Engineer: The target is a molybdopterin oxidoreductase from Spirochaetota, possibly just one domain of it: MSPVKQFTCIVCPRGCLLTVEITEPAADAVSGAPNYLDAVRVVGAACGRGVVYGRQEATAPLRSLTTTLRTSGADRPRLPVRSSADLPLERLLDACIALDTVVAQAPLRCGDVVMADLLGLGIDMLASDDLAVCPANGASHG

The starting design is a 68-residue minibinder: RPPNVMLIENYYVFRFSDGKFKFAKKPPDVSIDDAVILYDEGKVKELTEEEIKKDYKDLKKIYELLFR

Co-folded model of the target and the binder:
């Protein structure tokens, strides 16, 4: 069974659900030469742009990044964050290493931008949860 | 020192301060906040290098970038 991936197309106003199958190129029965254009099949596109989008997504993958950041002034030591858009798979480790130096300052609300323009990609890191200020007059402040 | 964790699709990648990495399949009911705790308790099944190279193309690519 060949791997099958599904994507929602963003280039068509209809938002087609694309099914993309990645196979080994088949030899042409007449010529014997491999047909690389048939190695990636896109089903569900309403237009040719959806076919191109599906092929590019299947071959040059983008991934969301979810990780945690250190916090300051907060009720917990780490805050979960997620990328505002997908970034190239090959950049995910660089992104995460760059995020090691970022400190999330309380207070924050879910959805707030915690780090802008990650790696210069135009992608932000967003808080995935609220981050509350550590109580100033709590019993631990003796 | 506790490792940091990132989630890539359905996989955890744990990064340790000595530069080592460990990979695990994400259990469906675990938040990223709890992943390190569960790792320290031995409740997260690590993926072997052979499993990553054989069965997990996305993780294999990330693994290979570590050793360029």
């Amino acid at each position: 069974m060949s791997p099958v991936k599904q994507f929602t197309c963003i280039v068509c106003p209809r938002g087609c659900l694309l099914t993309v199958e990645i196979t080994e190129p088949a030899a042409d029965a007449v010529s014997g030469a491999p047909n690389y254009l048939d190695a990636v099949r896109v089903v569900g596109a309403a237009c040719g742009r959806g076919v191109v989008y599906g092929r590019q997504e299947a071959t040059a993958p983008l991934r969301s990044l979810t990780t945690t950041l250190r916090t300051s002034g907060a009720d917990r030591p780490r805050l979960p964050v997620r990328s505002s858009a997908d970034l190239p798979l090959e950049r995910l480790l660089d992104a995460c290493i760059a995020l090691d130096t970022v400190v999330a300052q309380a207070p924050l609300r879910c959805g707030d931008v915690v780090m802008a323009d990650l790696l210069g990609l135009g992608i932000d890191m967003l808080a995935s949860d609220d981050l509350a200020v550590c109580p100033a007059n709590g019993a631990s402040h003796g | 020192r506790p490792p940091n964790v990132m989630l890539i699709e359905n996989y955890y990648v744990f990064r340790f301060s000595d530069g080592k990495f460990k990979f695990a399949k994400k259990p469906p009911d675990v938040s990223i906040d709890d992943a390190v705790i569960l790792y320290d308790e031995g409740k997260v099944k690590e993926l072997t290098e052979e499993e990553i190279k054989k069965d997990y193309k996305d993780l294999k690519k990330i693994y290979e970038l570590l050793f360029r």

Where do they meet?

Analyst: The binder's first strand runs along the target strand carrying T66, T67 and T68, with backbone hydrogen bonds from binder V5 and L7. Beside it, a helical target surface including L89, L92, L93 and C96 meets the binder's M6, I8, F21 and third helix. Salt bridges join target R63 to binder E9 and D58, target R76 to binder D33, and target D100 to binder R15. Every structure and outcome here is computed, with no lab measurement behind it.

Engineer: How would V5E change the binder's engagement with the target?

Analyst: It is predicted to weaken engagement. Binder V5, in the first strand, makes a backbone hydrogen bond to target T67, while the mutant has no reliable placement on the target. Glutamate could make the same backbone bond, but it is charged and favors strands less than valine does, which may unsettle the pairing.

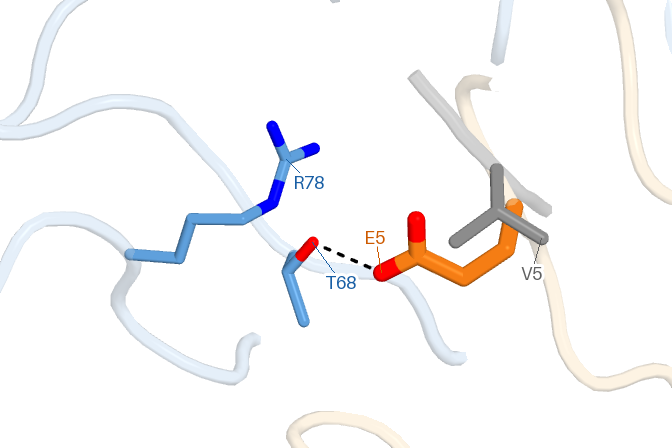
V5E near target T68 and R78, with the old side chain in gray, the new one in orange and target residues in blue. The close-ups each come from a single predicted structure, whose polar contacts are dashed; only those that persist from model to model count as bonds in the text.

Engineer: Judge the E9Y mutant: does binding drop?

Analyst: Yes, predicted binding drops. E9, in the loop after the binder's first strand, lies against target R63 and forms a salt bridge with it. Tyrosine gives up the negative charge and adds a bulky ring. Either might matter, but this mutant's position is also too uncertain for its contacts to be read.

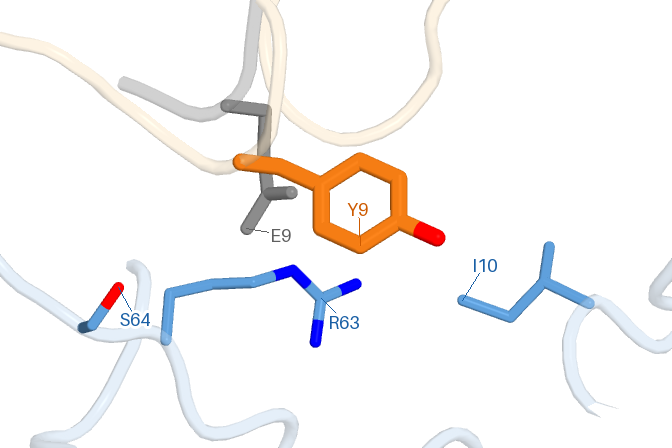
E9Y with target I10, R63 and S64.

Engineer: Does N4R leave binding intact?

Analyst: Yes, it is essentially untouched in the prediction. N4, in the binder's first strand, hydrogen-bonds to target T68 and R78. Arginine bonds to the T68 backbone, touches C96 and makes a salt bridge with D100, but loses the R78 bond and brings its positive charge near target R70. The gains and costs seem to cancel, so N4 stays.

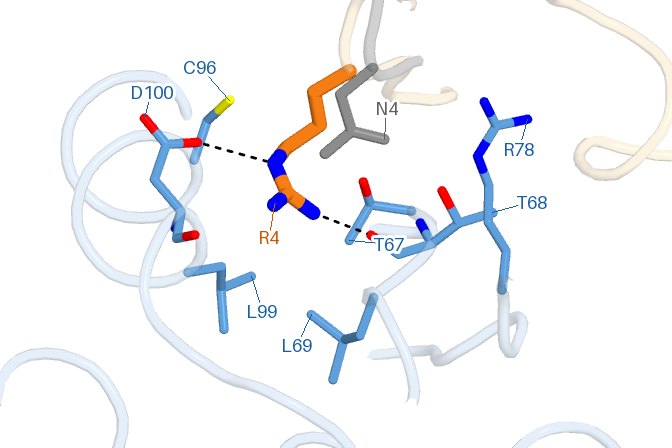
N4R with target T67, T68, R78, C96 and D100 among the surrounding residues.

Engineer: Can you tell me whether K43L improves or worsens binding?

Analyst: Neither; it is modelled as neutral. Position 43 is in a binder loop, and neither lysine nor leucine makes a lasting contact with the target. The starting design remains the best design so far.

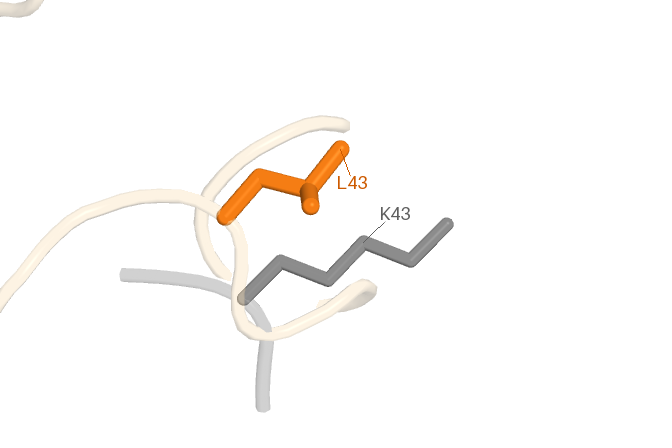
K43L, with no target residue close enough to be drawn.

Engineer: Does F21W reduce the binder's affinity for the target?

Analyst: No, predicted affinity increases greatly. F21, in the binder's third strand, touches only target L93. Tryptophan's larger double ring covers L93, C96 and I97, and binder I62 gains a contact with target L92. The likely benefit is fuller burial of this hydrophobic helical surface. This mutant becomes the best design so far.

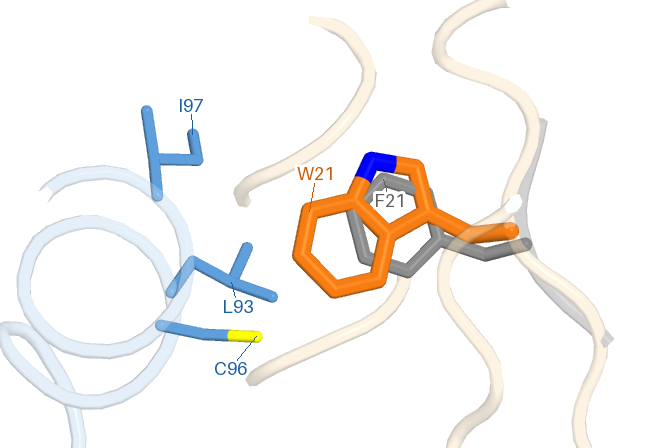
F21W with target L93, C96 and I97, the old binder laid onto the new pose.

Engineer: With W21 in place, how would V30T change engagement?

Analyst: It should leave engagement about the same. The swap replaces a methyl group with a hydroxyl in a binder loop, preserving the shape, and neither side chain has a consistent target contact. V30 is kept.

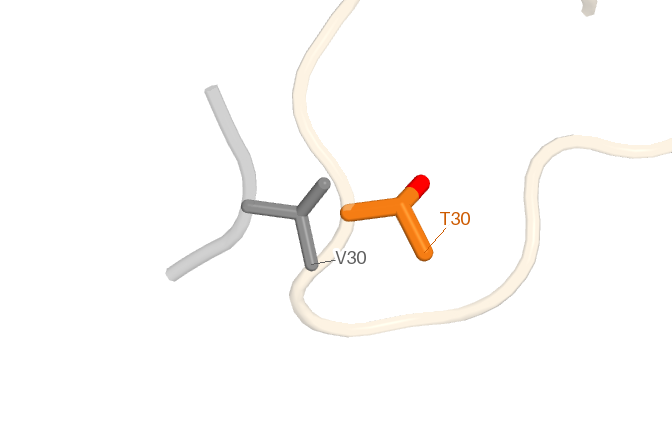
V30T, with no target residue near enough to show.

Engineer: Take I32V: does binding drop?

Analyst: Yes, it is computed to drop. I32, in the binder's first helix, rests across target T66, T67 and T68. Valine is one carbon shorter and no longer touches T67, and binder I62 also loses target L92. The smaller side chain probably covers the target strand less well, so I32 stays.

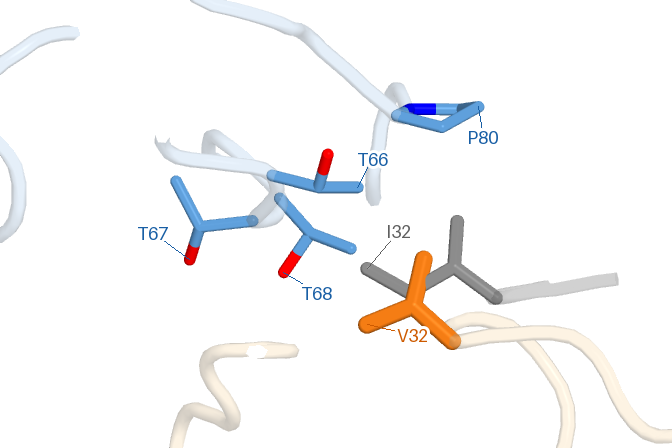
I32V with target T66, T67, T68 and P80.

Engineer: Does the binder swap L65V leave binding intact?

Analyst: No, it impairs predicted binding. Binder L65, in the third helix, lies against target E90, and valine does too. The losses are elsewhere in that helix: D58 stops packing against target R63, and I62 leaves target L92. Valine branches close to the backbone and suits helices less than leucine, so it may disturb how this one sits. The swap is dropped.

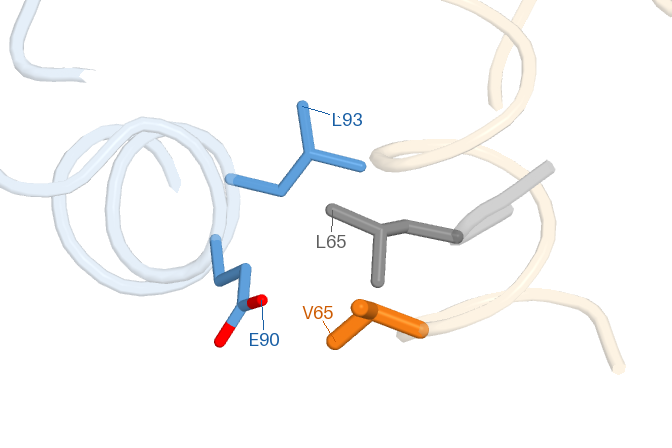
Binder L65V with target E90 and L93.

Engineer: Does L7F improve or worsen binding?

Analyst: It worsens it sharply in the prediction. L7, in the binder's first strand, shares a backbone hydrogen bond with target T66 and rests against that residue. Phenylalanine preserves both interactions, and the only loss is the packing of binder D58 against target R63. A rigid ring may fit poorly here, but the contacts don't explain so large a fall. L7 stays.

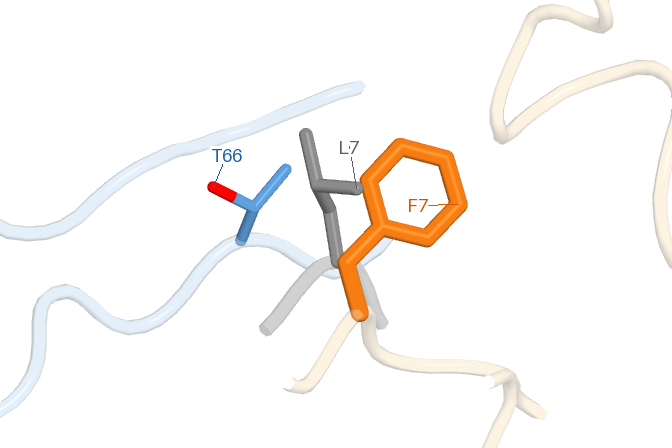
L7F with target T66.

Engineer: Does I32M reduce affinity?

Analyst: Yes, predicted affinity decreases steeply. Methionine touches target T66, T67 and T68, just as isoleucine does, though binder I62 again loses target L92. That alone hardly accounts for the size of the effect. With valine also faring worse, I infer that the position favors isoleucine's particular size and branched shape over a shorter or more flexible chain. It is retained.

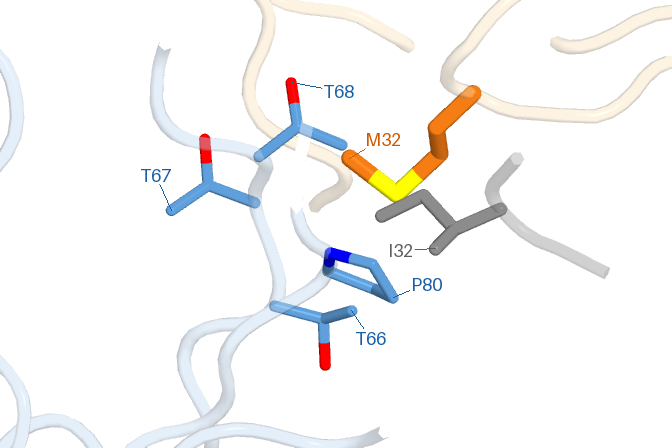
I32M with target T66, T67, T68 and P80.

Engineer: What would D58V do to engagement?

Analyst: It is expected to weaken it. D58, in the binder's third helix, sits against target R63 and L89 and forms a salt bridge with R63. Valine still touches both but cannot pair with the charge, and binder I62 loses target L92. The missing salt bridge is a plausible cause, as is valine's poor fit to a helix. The best design so far still carries only F21W.

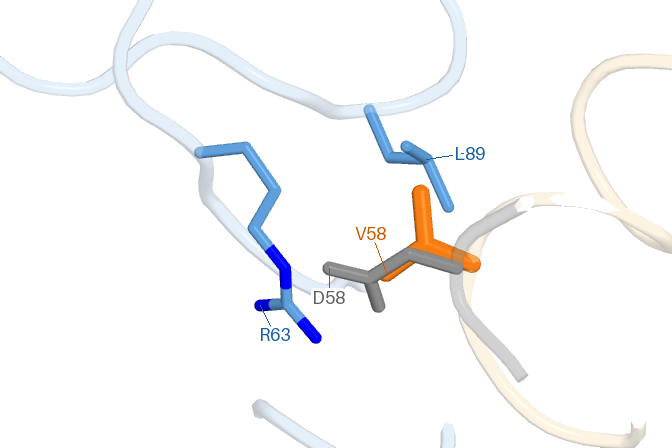
D58V with target R63 and L89.

Engineer: Judge P3I: does binding drop?

Analyst: No, predicted binding climbs. P3, at the start of the binder's first strand, has no stable target contact, whereas isoleucine makes a backbone hydrogen bond to target R78. Isoleucine suits strands and has the backbone NH that proline lacks, which may help the strand settle. Binder R15, I32 and D33 gain packing against target D100, P80 and R78, respectively, while binder M6 and R15 lose target C96. The best design so far now carries P3I and F21W.

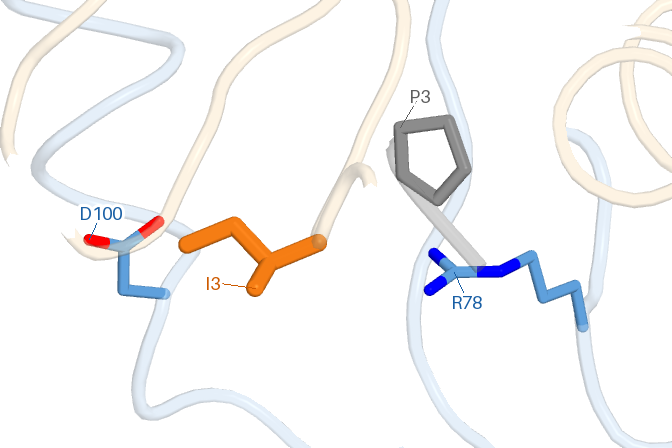
P3I with target R78 and D100.

Engineer: Does binding survive the binder swap L65Q?

Analyst: Yes, the prediction barely moves. In this design, binder L65 touches target E90 and L93. Glutamine keeps both contacts and adds a hydrogen bond to the E90 backbone. Like leucine, and unlike valine, it is comfortable in a helix, which suggests that reach and helix fit matter more here than hydrophobicity. With no clear gain, leucine stays.

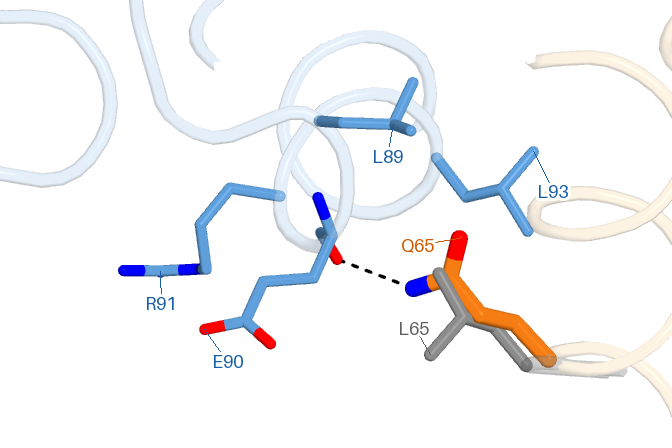
Binder L65Q with target L89, E90, R91 and L93.

Engineer: Can you tell me whether R15M helps or hurts binding?

Analyst: It hurts predicted binding. R15, in the binder's second strand, lies along target I97 and D100 and makes a salt bridge with D100. Methionine keeps the packing but has no charge, and binder D33 also stops packing against target R78. The charge pair appears to supply something that packing alone cannot, so R15 stays.

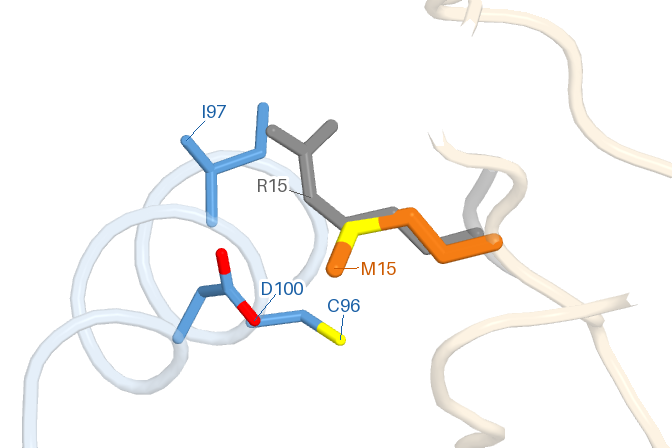
R15M with target C96, I97 and D100.

Engineer: Does R1S lower affinity?

Analyst: No, modelled affinity rises. Neither arginine nor serine at the binder's N-terminus holds a contact with the target, so the contacts don't explain the gain. Removing a positive charge might help near a site with several arginines, but that is conjecture. R1S joins P3I and F21W in the best design so far.

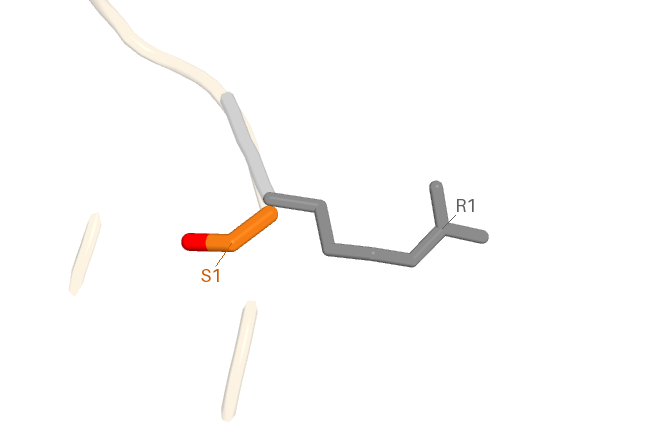
R1S, with no target residue within drawing range.

Engineer: How would R15I change engagement?

Analyst: It weakens computed engagement. Isoleucine touches target L93 and C96 instead of I97 and D100, and the D100 salt bridge is gone. Binder W21 loses target C96 and I97, and binder D58 loses its salt bridge to target R63. Binder E9 picks up a salt bridge to R63 and binder I8 touches target L92, apparently without compensating. Both swaps at position 15 remove the charge, which points to the D100 pairing, and this one may also crowd W21. R15 is kept.

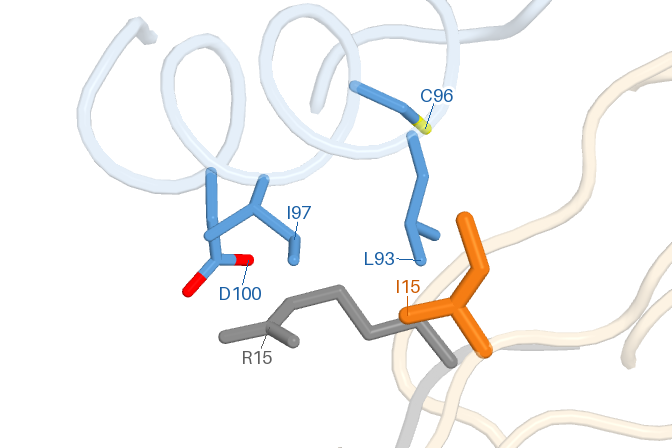
R15I with target L93, C96, I97 and D100.

Engineer: And V5Y: does binding drop?

Analyst: Yes, it drops heavily in the prediction. Tyrosine keeps valine's backbone hydrogen bond to target T67 and adds a contact with T68, but binder I32 loses T66, T67 and T68 altogether. The ring seems to displace I32 from the target strand. Together with V5E, this suggests that position 5 needs a compact, uncharged side chain, and V5 stays.

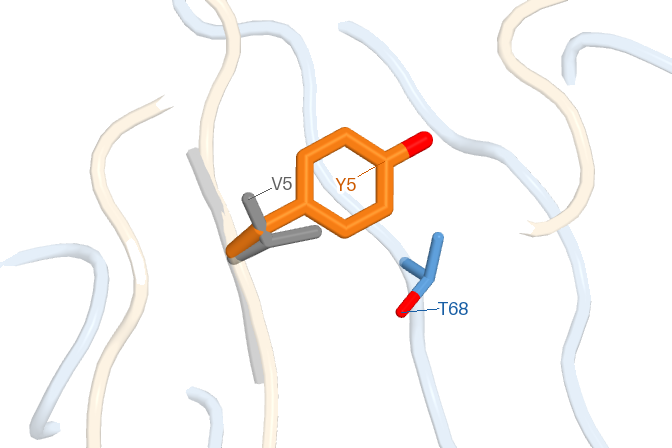
V5Y with target T68.

Engineer: Which design comes out best overall?

Analyst: The one carrying R1S, P3I and F21W: SPINVMLIENYYVFRFSDGKWKFAKKPPDVSIDDAVILYDEGKVKELTEEEIKKDYKDLKKIYELLFR

Its predicted binding is far better than the starting design's, and its interface is modelled with confidence.

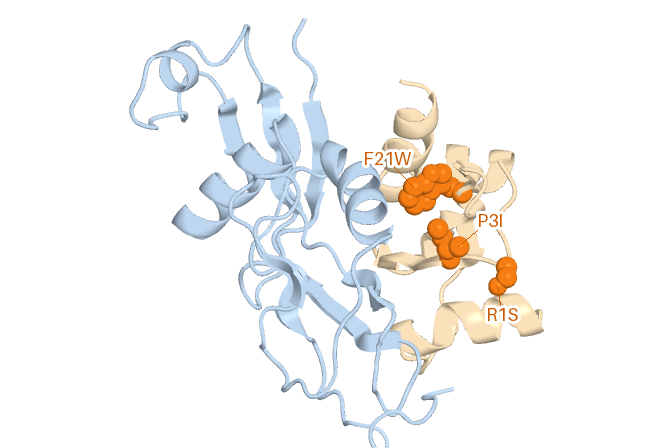
The final complex, with the target in pale blue, the binder in pale orange and the side chains changed by R1S, P3I and F21W as orange spheres.

Engineer: So what does this target want from a binder?

Analyst: The predictions favor a strand that hydrogen-bonds along target T66 to T68 and to R78, with binder I3 at its start, compact V5 and aliphatic L7, and with I32 lying across the threonines. On the target's helical surface they favor a large aromatic, binder W21, over L93, C96 and I97, alongside M6, I62 and L66 on the target's leucines. They also favor complementary charges: binder R15 for target D100 and binder D58 for target R63. Binder D33 pairs with target R76, though no swap tests it.

Binder position 4 tolerates arginine and position 65 glutamine, the swaps at loop positions 30 and 43 make little difference, and serine is preferred to arginine at position 1. The predictions argue against rings at binder positions 5, 7 and 9, glutamate at 5, valine or methionine at 32, valine at 58 or 65, and a hydrophobic replacement for R15.